The target is an HK97 gp10 family phage protein from Actinorugispora endophytica. Its binding site is a stretch of β-sheet bordered by loops and a helix.

Target sequence: MQEIGISLASASPDEWKKVHFQCDALVDTANVKFGVVRPGDSRDRTRPSMDVSKKMRELRNGMYSQGKGTWLTDHHIATRPGKYSIDYGTEPDFTIPPVAGSRKLDLQYFPRDDEHIPDWLRRKLQEEKNE

Starting nanobody: QVQLVETGGGSVQAGDSLTLSCAASERIGFNYIIGWYRQVPGKEREPVAALLLLLGLPNYADSVEGRFTISRDNAKNTMYLRMSSLKPEDTAVYYCAAKKPGPYSPDYLYWGQGTQVTVSS

A model of the two together, with the target as the first chain:
């Protein structure tokens, strides 16, 4: 079986200066942002490949750490020449808010000890409890 | 724990091509960065090429851009560095490397044993 990275649907290897990928996710939610900065500093947003959500779910499952959950935001940056960074975090930036119940469901699938529940998540869970 | 094994080094003449291989002991996930580094005796290892697996993007040091190609065989769990138009300055020990970033542990960098490339004038 072939493991394939996310394809740049409209970009060529020679036409990019910087590439940004960000996924903000819960177990049932994924918001993906993908942008390319080209030589000459023009910018565009490119549509990600169709199987990005599947890959993100697989990655979140594989990166689960008992009592610590899994990542909530994933940020990949490549900058020519030769520079890159990958960052995972727990401070997502959901463009479209997750539906009610998604946060509880994520903790059900990816449990966190109390000390590993991020403040934003704790606040949202409390708000849902109080209605 | 990923173990990496390089092969394909050797002695060649300037202008020749050579392909290095790096076999991994287990499947490399797409959250990894894989790449090649090189080291001349008495100097620090320097990056040569990297492949950001999630995005499928190769990225090269300026000194090798246009001459070297990093790639991955999806079926064989092996990555490659195709080196063309080799120069005496490319003489070094070449190492493959894999980096697995994580939210709860330091970035890990797995190294192969290295393979010598010698380019004669």
């Amino acid at each position: 079986m072939q493991e394939i990275g996310i394809s740049l649907a409209s970009a060529s290897p020679d036409e990019w200066k910087k590439v940004h990928f960000q996924c903000d996710a819960l177990v049932d939610t994924a918001n993906v942002k993908f942008g390319v900065v080209r030589p000459g500093d023009s910018r565009d947003r490119t549509r990600p490949s169709m199987d990005v959500s599947k890959k993100m779910r697989e990655l979140r499952n594989g990166m689960y750490s008992q009592g610590k959950g899994t990542w909530l935001t994933d940020h990949h940056i490549a900058t020519r020449p030769g520079k890159y960074s990958i960052d995972y975090g727990t401070e997502p930036d959901f463009t479209i808010p997750p539906v009610a119940g998604s946060r509880k469901l994520d903790l059900q699938y990816f449990p966190r000890d109390d000390e590993h529940i991020p403040d934003w998540l704790r606040r949202k869970l409390q708000e849902e409890k109080n209605e | 724990q990923v173990q990496l094994v390089e092969t394909g080094g050797g002695s060649v003449q300037a202008g020749d091509s050579l392909t290095l291989s790096c076999a991994a002991s287990e499947r490399i996930g797409f959250n990894y960065i894989i790449g090649w580094y090189r080291q001349v005796p008495g100097k620090e290892r320097e990056p040569v090429a990297a492949l950001l697996l999630l995005l499928g993007l190769p990225n090269y040091a300026d000194s090798v851009e246009g001459r070297f190609t990093i790639s991955r065989d999806n079926a064989k769990n092996t990555m490659y560095l195709r080196m063309s138009s080799l120069k005496p300055e490319d003489t070094a020990v070449y190492y493959c490397a894999a980096k697995k970033p994580g939210p709860y542990s330091p970035d890990y960098l797995y190294w192969g044993q290295g393979t010598q490339v010698t380019v004669s004038s």

All structures and outcomes here are computed predictions, with nothing measured experimentally. Numbering runs sequentially along each chain, not by an antibody scheme. Substitutions are always in the binder, and each variant is compared with the template, the best design so far, which changes only where I say so.

## Variant 1: L55→K, N59→Y

In CDR2, L55 rests on target F21, and N59 hydrogen-bonds to the target backbone at T79, G82 and K83. With these substitutions, the prediction is a far poorer binder than the template. No reliable pose emerges, so I can only suspect the charge beside F21, the loss of asparagine's bonds, or both.

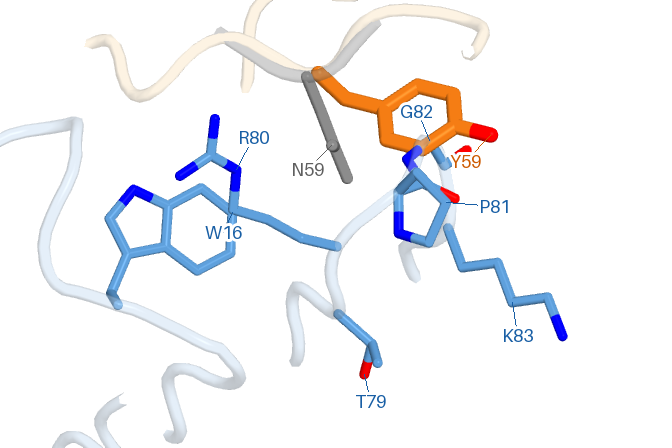
N59→Y overlaid on the template's pose near target T79, G82 and K83, with the old side chain gray, the new one orange and target residues blue. Throughout, dashed lines are the polar contacts of just the one model drawn; the text counts only contacts that most of the models share.

## Variant 2: G29→I, Y104→L

G29 in CDR1 has no steady contact, while Y104 in CDR3 hydrogen-bonds to the target's K68 backbone and R112. The modeled pair appears to impair binding severely. The binder cannot be placed confidently, and either glycine's flexibility or tyrosine's ring may be missed.

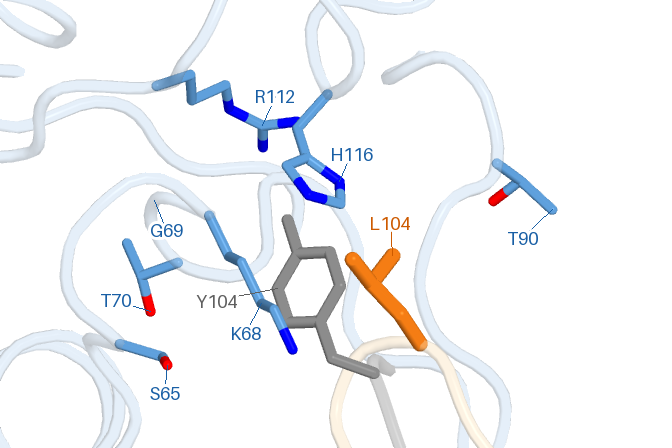
Y104→L with target K68, T70 and R112.

## Variant 3: R27→Y, I33→L

In CDR1, R27 hydrogen-bonds to the backbone of target M1, and I33 lies against target Y84 and I86. Predicted affinity is seemingly lower than the template's. Y27 only grazes target Q2, and L33 keeps target Y84 but loses I86. Leucine's different branching may fit the strand less well, though the lost hydrogen bond could also matter. New CDR2 contacts do not compensate.

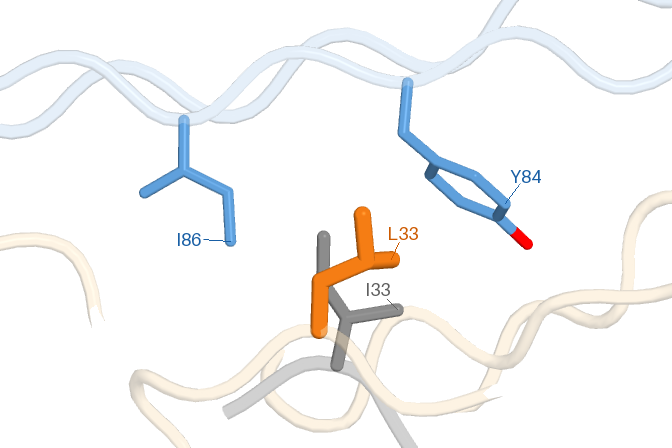
I33→L with target Y84 and I86.

## Variant 4: R27→Y, Y104→L

This replaces R27, bonded to target M1, and Y104, bonded to target K68 and R112. Modeled in complex, the variant is seemingly a much weaker binder. It has no dependable pose. Y104→L is shared with variant 2, which casts suspicion on it without isolating it.

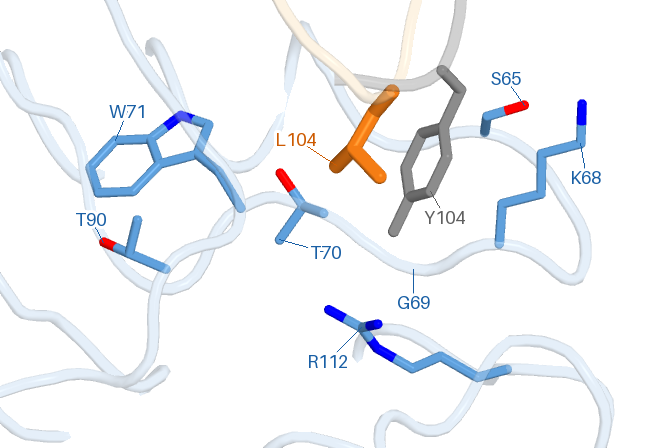
Y104→L with target K68, W71 and R112.

## Variant 5: I28→P, Y104→G

I28 in CDR1 has no regular partner, while Y104 leans on target K68. Computationally, this variant binds less favorably than the template. The pose shifts: P28 and G104 merely brush target G62 and P118, respectively, and CDR1 trades its F30 and I33 contacts for others. Removing the ring or stiffening CDR1 could cause the move.

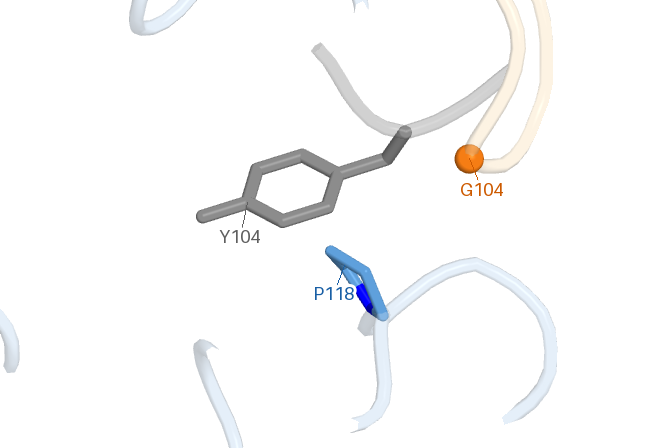
Y104→G near target P118, with the old binder overlaid on the new pose.

## Variant 6: L54→V, Y104→K

L54 in CDR2 nestles among target F21, M56 and H76, and Y104 reaches target K68 and R112. My read is a large loss in predicted affinity. The pose is uncertain, but valine may be too short, and lysine may be repelled by those two positive residues.

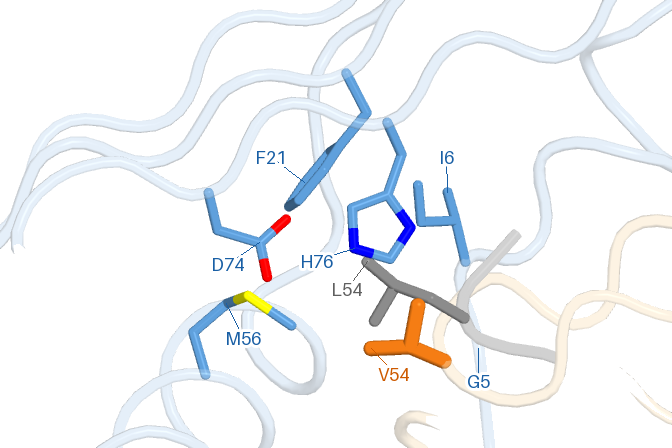
L54→V with target F21, M56 and H76.

## Variant 7: L55→R, P103→L

L55 touches target F21, and P103 in CDR3 sits against target Y88. This pair is expected to make a far poorer binder. No convincing pose results. As in variant 1, a positive charge replaces a hydrophobic contact at 55, a plausible cause, though losing proline may also reshape CDR3.

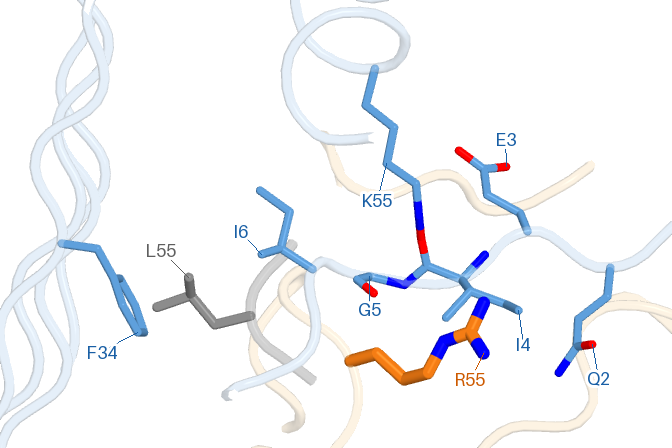
L55→R overlaid on the template's pose near target E3, I4 and F34.

## Variant 8: F30→R, N59→E

F30 in CDR1 covers K55 and L59 on the target helix, and binder N59 bonds to the backbone around target G82. As modeled, the substitutions appear to impair binding. There is no trustworthy pose to inspect, but arginine may repel target K55, and glutamate cannot donate hydrogen bonds as asparagine does.

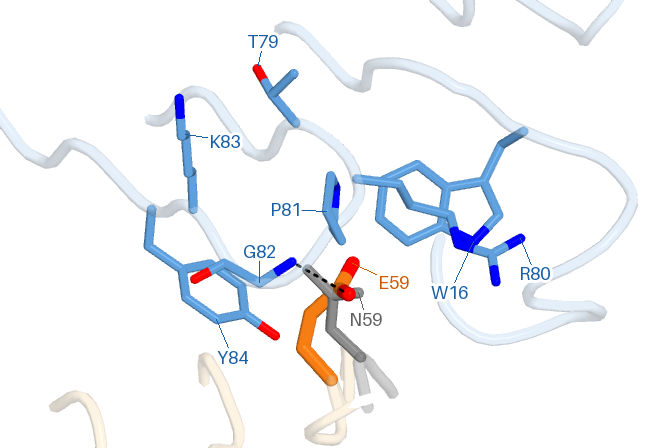
N59→E with target T79, G82 and K83.

## Variant 9: F30→Y, Y104→F

F30, on target K55 and L59, gains a hydroxyl, while Y104, bonded to target K68 and R112, loses one. Computed affinity seems higher, and this becomes the template. Y30 keeps target K55, and F104 gives up the hydrogen bonds to lie along target S65, K68, G69 and T70. That loop may prefer a plain ring, although neither substitution is tested alone.

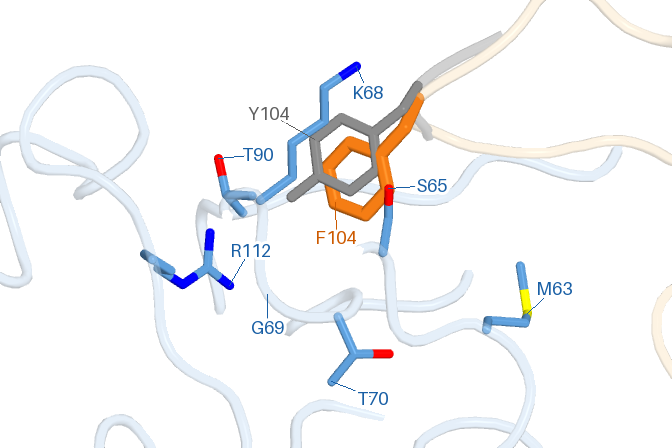
Y104→F with target S65, K68, G69 and T70.

## Variant 10: R27→Q, F104→E

R27 now has no steady contact, and F104 lines the target's K68 loop. The modeled complex suggests a much weaker binder. Q27 stays unengaged, E104 hardly reaches target K68, and framework residues Y60 and D62 lose target G82 and P81. A potentially complementary charge apparently cannot replace the ring's broad surface.

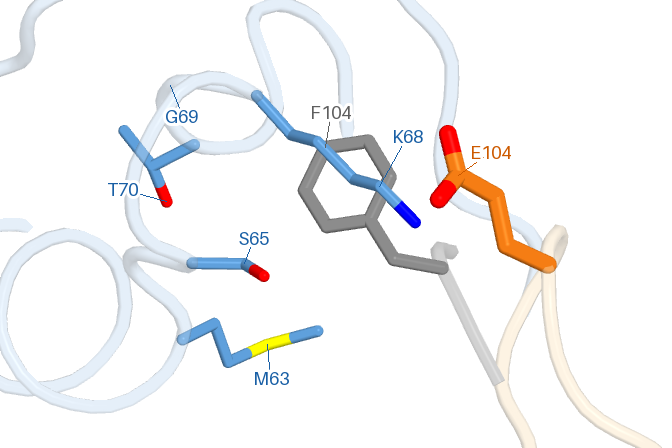
F104→E with target S65, K68 and T70.

## Variant 11: L52→S, P101→L

L52 in CDR2 touches target Y84, and P101 in CDR3 touches target I86 and Y88. Computationally, the variant binds comparably to the template. S52 still meets target Y84, which gains a backbone hydrogen bond from binder L57, but binder L101 and N31 both lack contact with target Y88. The gains and losses may cancel.

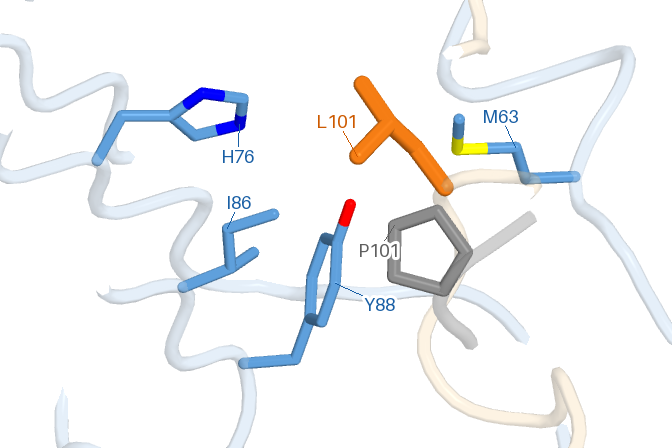
P101→L with target I86 and Y88.

## Variant 12: Y30→N, P58→N

Y30 rests on target K55, and P58 in CDR2 skims target W16. I read the prediction as no real difference in affinity. N30 hydrogen-bonds to the backbone of target I4, perhaps offsetting the lost helix contact, while N58 remains peripheral.

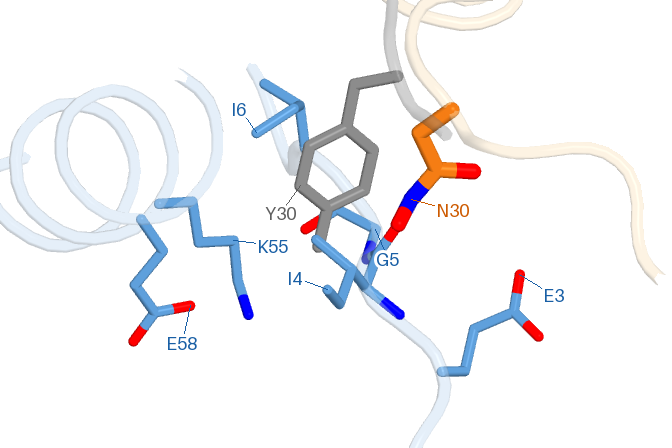
Y30→N with target I4 and K55.

## Variant 13: L52→G, G56→R

L52 contacts target Y84, while its CDR2 neighbor G56 has no lasting partner. With this pair, predicted binding is likely on par with the template. R56 forms a salt bridge with target E3, but G52 scarcely reaches target Y84, and binder N31 and P101 lose target Y88. This looks like another even trade.

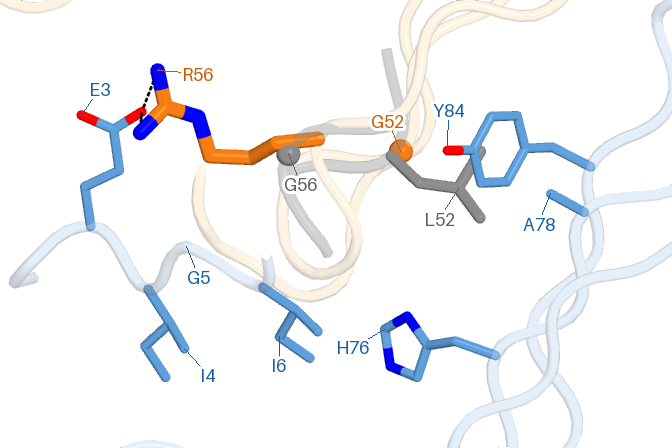
G56→R and L52→G with target E3, H76 and Y84.

## Variant 14: L52→S, P101→S

L52 sits on target Y84, and P101 on target I86 and Y88. Modeling serine at both appears to enhance binding, so both carry forward. S52 keeps target Y84, S101 keeps target I86, and the L57 backbone bond seen in variant 11 returns. Only position 101 separates these two variants, so serine beats leucine there, perhaps because its small size lets binder N31 stay on target Y88.

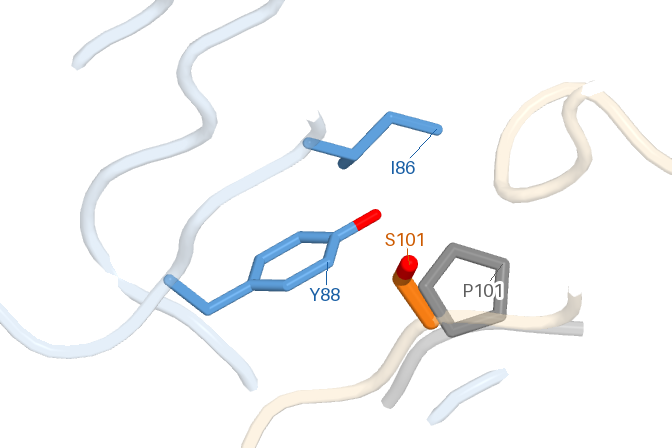
P101→S with target I86 and Y88.

## Variant 15: A50→W, L54→H

In CDR2, A50 faces target Y84, and L54 meets target F21, M56 and H76. Predicted affinity is seemingly far below the template's. H54 keeps the same partners and W50 adds target G82, so the contacts do not explain the drop. Crowding at 50 or a buried polar ring at 54 is possible.

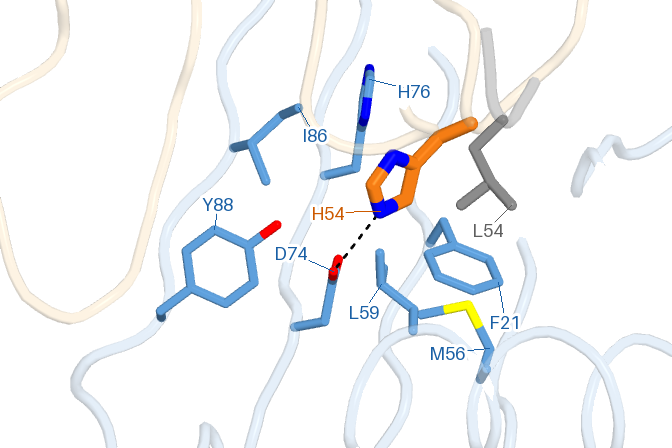
L54→H with target F21, M56 and H76.

## Variant 16: I33→A, S101→W

I33 spans target Y84 and I86, and S101 also touches I86. Modeled with the target, this variant seems a much weaker binder. A33 loses target I86, while W101 spreads over target Y84, S85 and I86. Tryptophan may be too bulky, and the lost contact at 33 echoes variant 3.

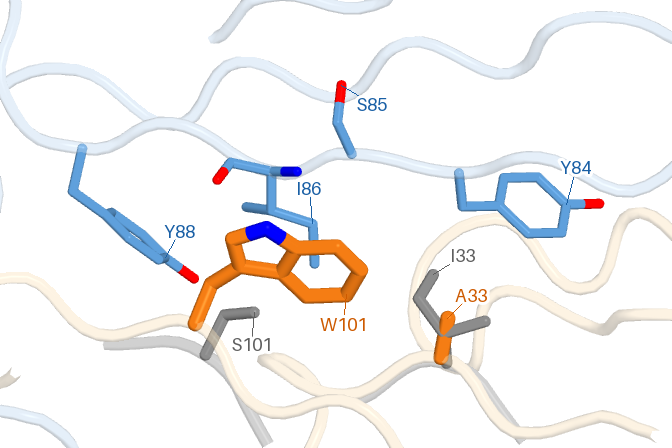
S101→W and I33→A with target Y84, S85 and I86.

## Variant 17: L54→Y, K99→V

L54 occupies the patch at target F21, M56 and H76, and K99 in CDR3 just reaches target Y84. Computationally, binding is far less favorable. Y54 adds target L59 and D74, V99 has no steady contact, and binder Y30 leaves target K55. The larger ring may disturb the fit, though K99→V could contribute.

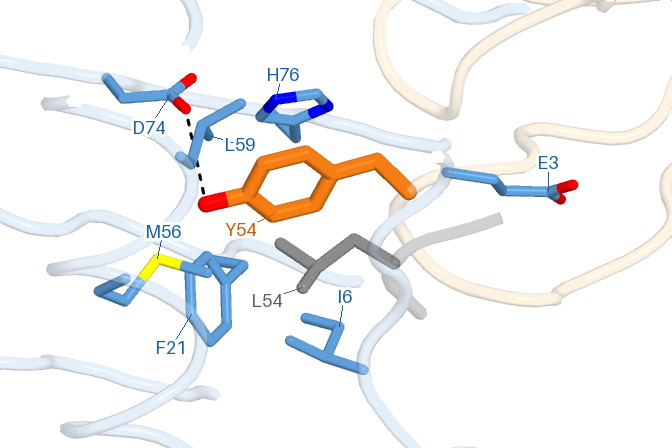
L54→Y with target F21, M56, D74 and H76.

## Variant 18: L57→I, L109→T

L57 in CDR2 touches target A9 and V19 and bonds through its backbone to target Y84, while L109 in CDR3 has no steady contact. My read is a probable gain in predicted affinity, and both substitutions are kept. I57 adds target W16, binder S52 gains a hydrogen bond to target H76, and T109 stays unengaged. Isoleucine's β-branching may suit this spot, but an indirect effect of T109 remains possible.

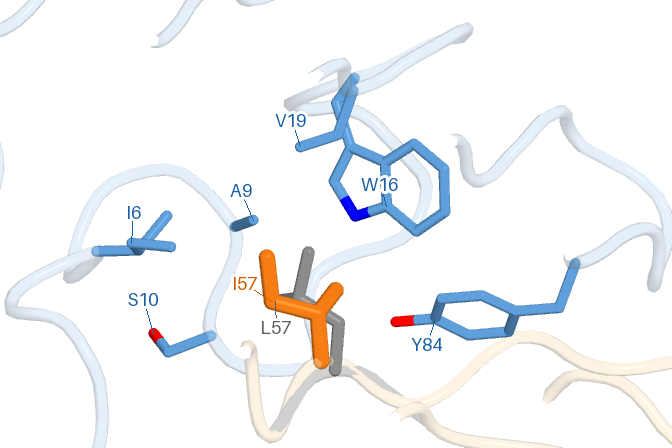
L57→I with target A9, W16, V19 and Y84.

## What the predictions favor

Variant 18 is the overall best, predicted to bind far better than the starting nanobody. It carries F30→Y, L52→S, L57→I, P101→S, Y104→F and L109→T.

Final sequence: QVQLVETGGGSVQAGDSLTLSCAASERIGYNYIIGWYRQVPGKEREPVAALSLLLGIPNYADSVEGRFTISRDNAKNTMYLRMSSLKPEDTAVYYCAAKKSGPFSPDYTYWGQGTQVTVSS

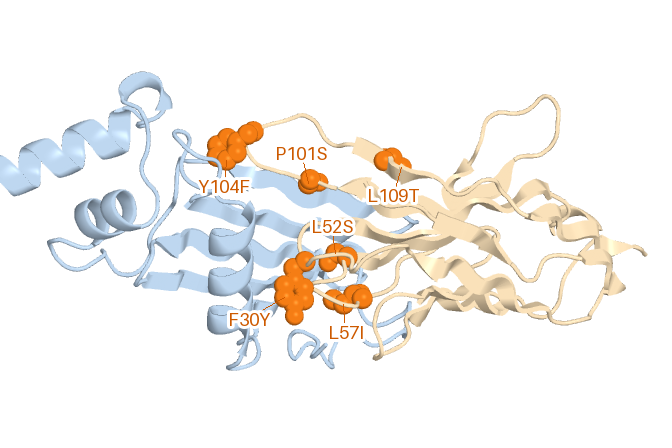
The final complex, with the target pale blue, the binder pale orange and side chains that differ from the start as orange spheres.

The predictions favor medium aliphatic side chains against the sheet: binder I33 on target Y84 and I86, L54 and L55 around target F21 and H76, and I57 at target W16 and V19. Small residues suit binder positions 50, 52 and 101, which face the target strand from Y84 to Y88. At the edges, the models favor hydrogen bonds from binder N59 and Y60 to the backbone around target G82, and an aromatic ring at 104, preferably phenylalanine, along the target's K68 loop. Binder position 30 seems more forgiving.

Since the substitutions come in pairs, the warnings are inferences. In the binder, the predictions argue against removing the ring at 104, placing positive charge at 55, replacing I33, L54 or N59, and putting tryptophan at 50 or 101, even when a larger side chain touches more of the target.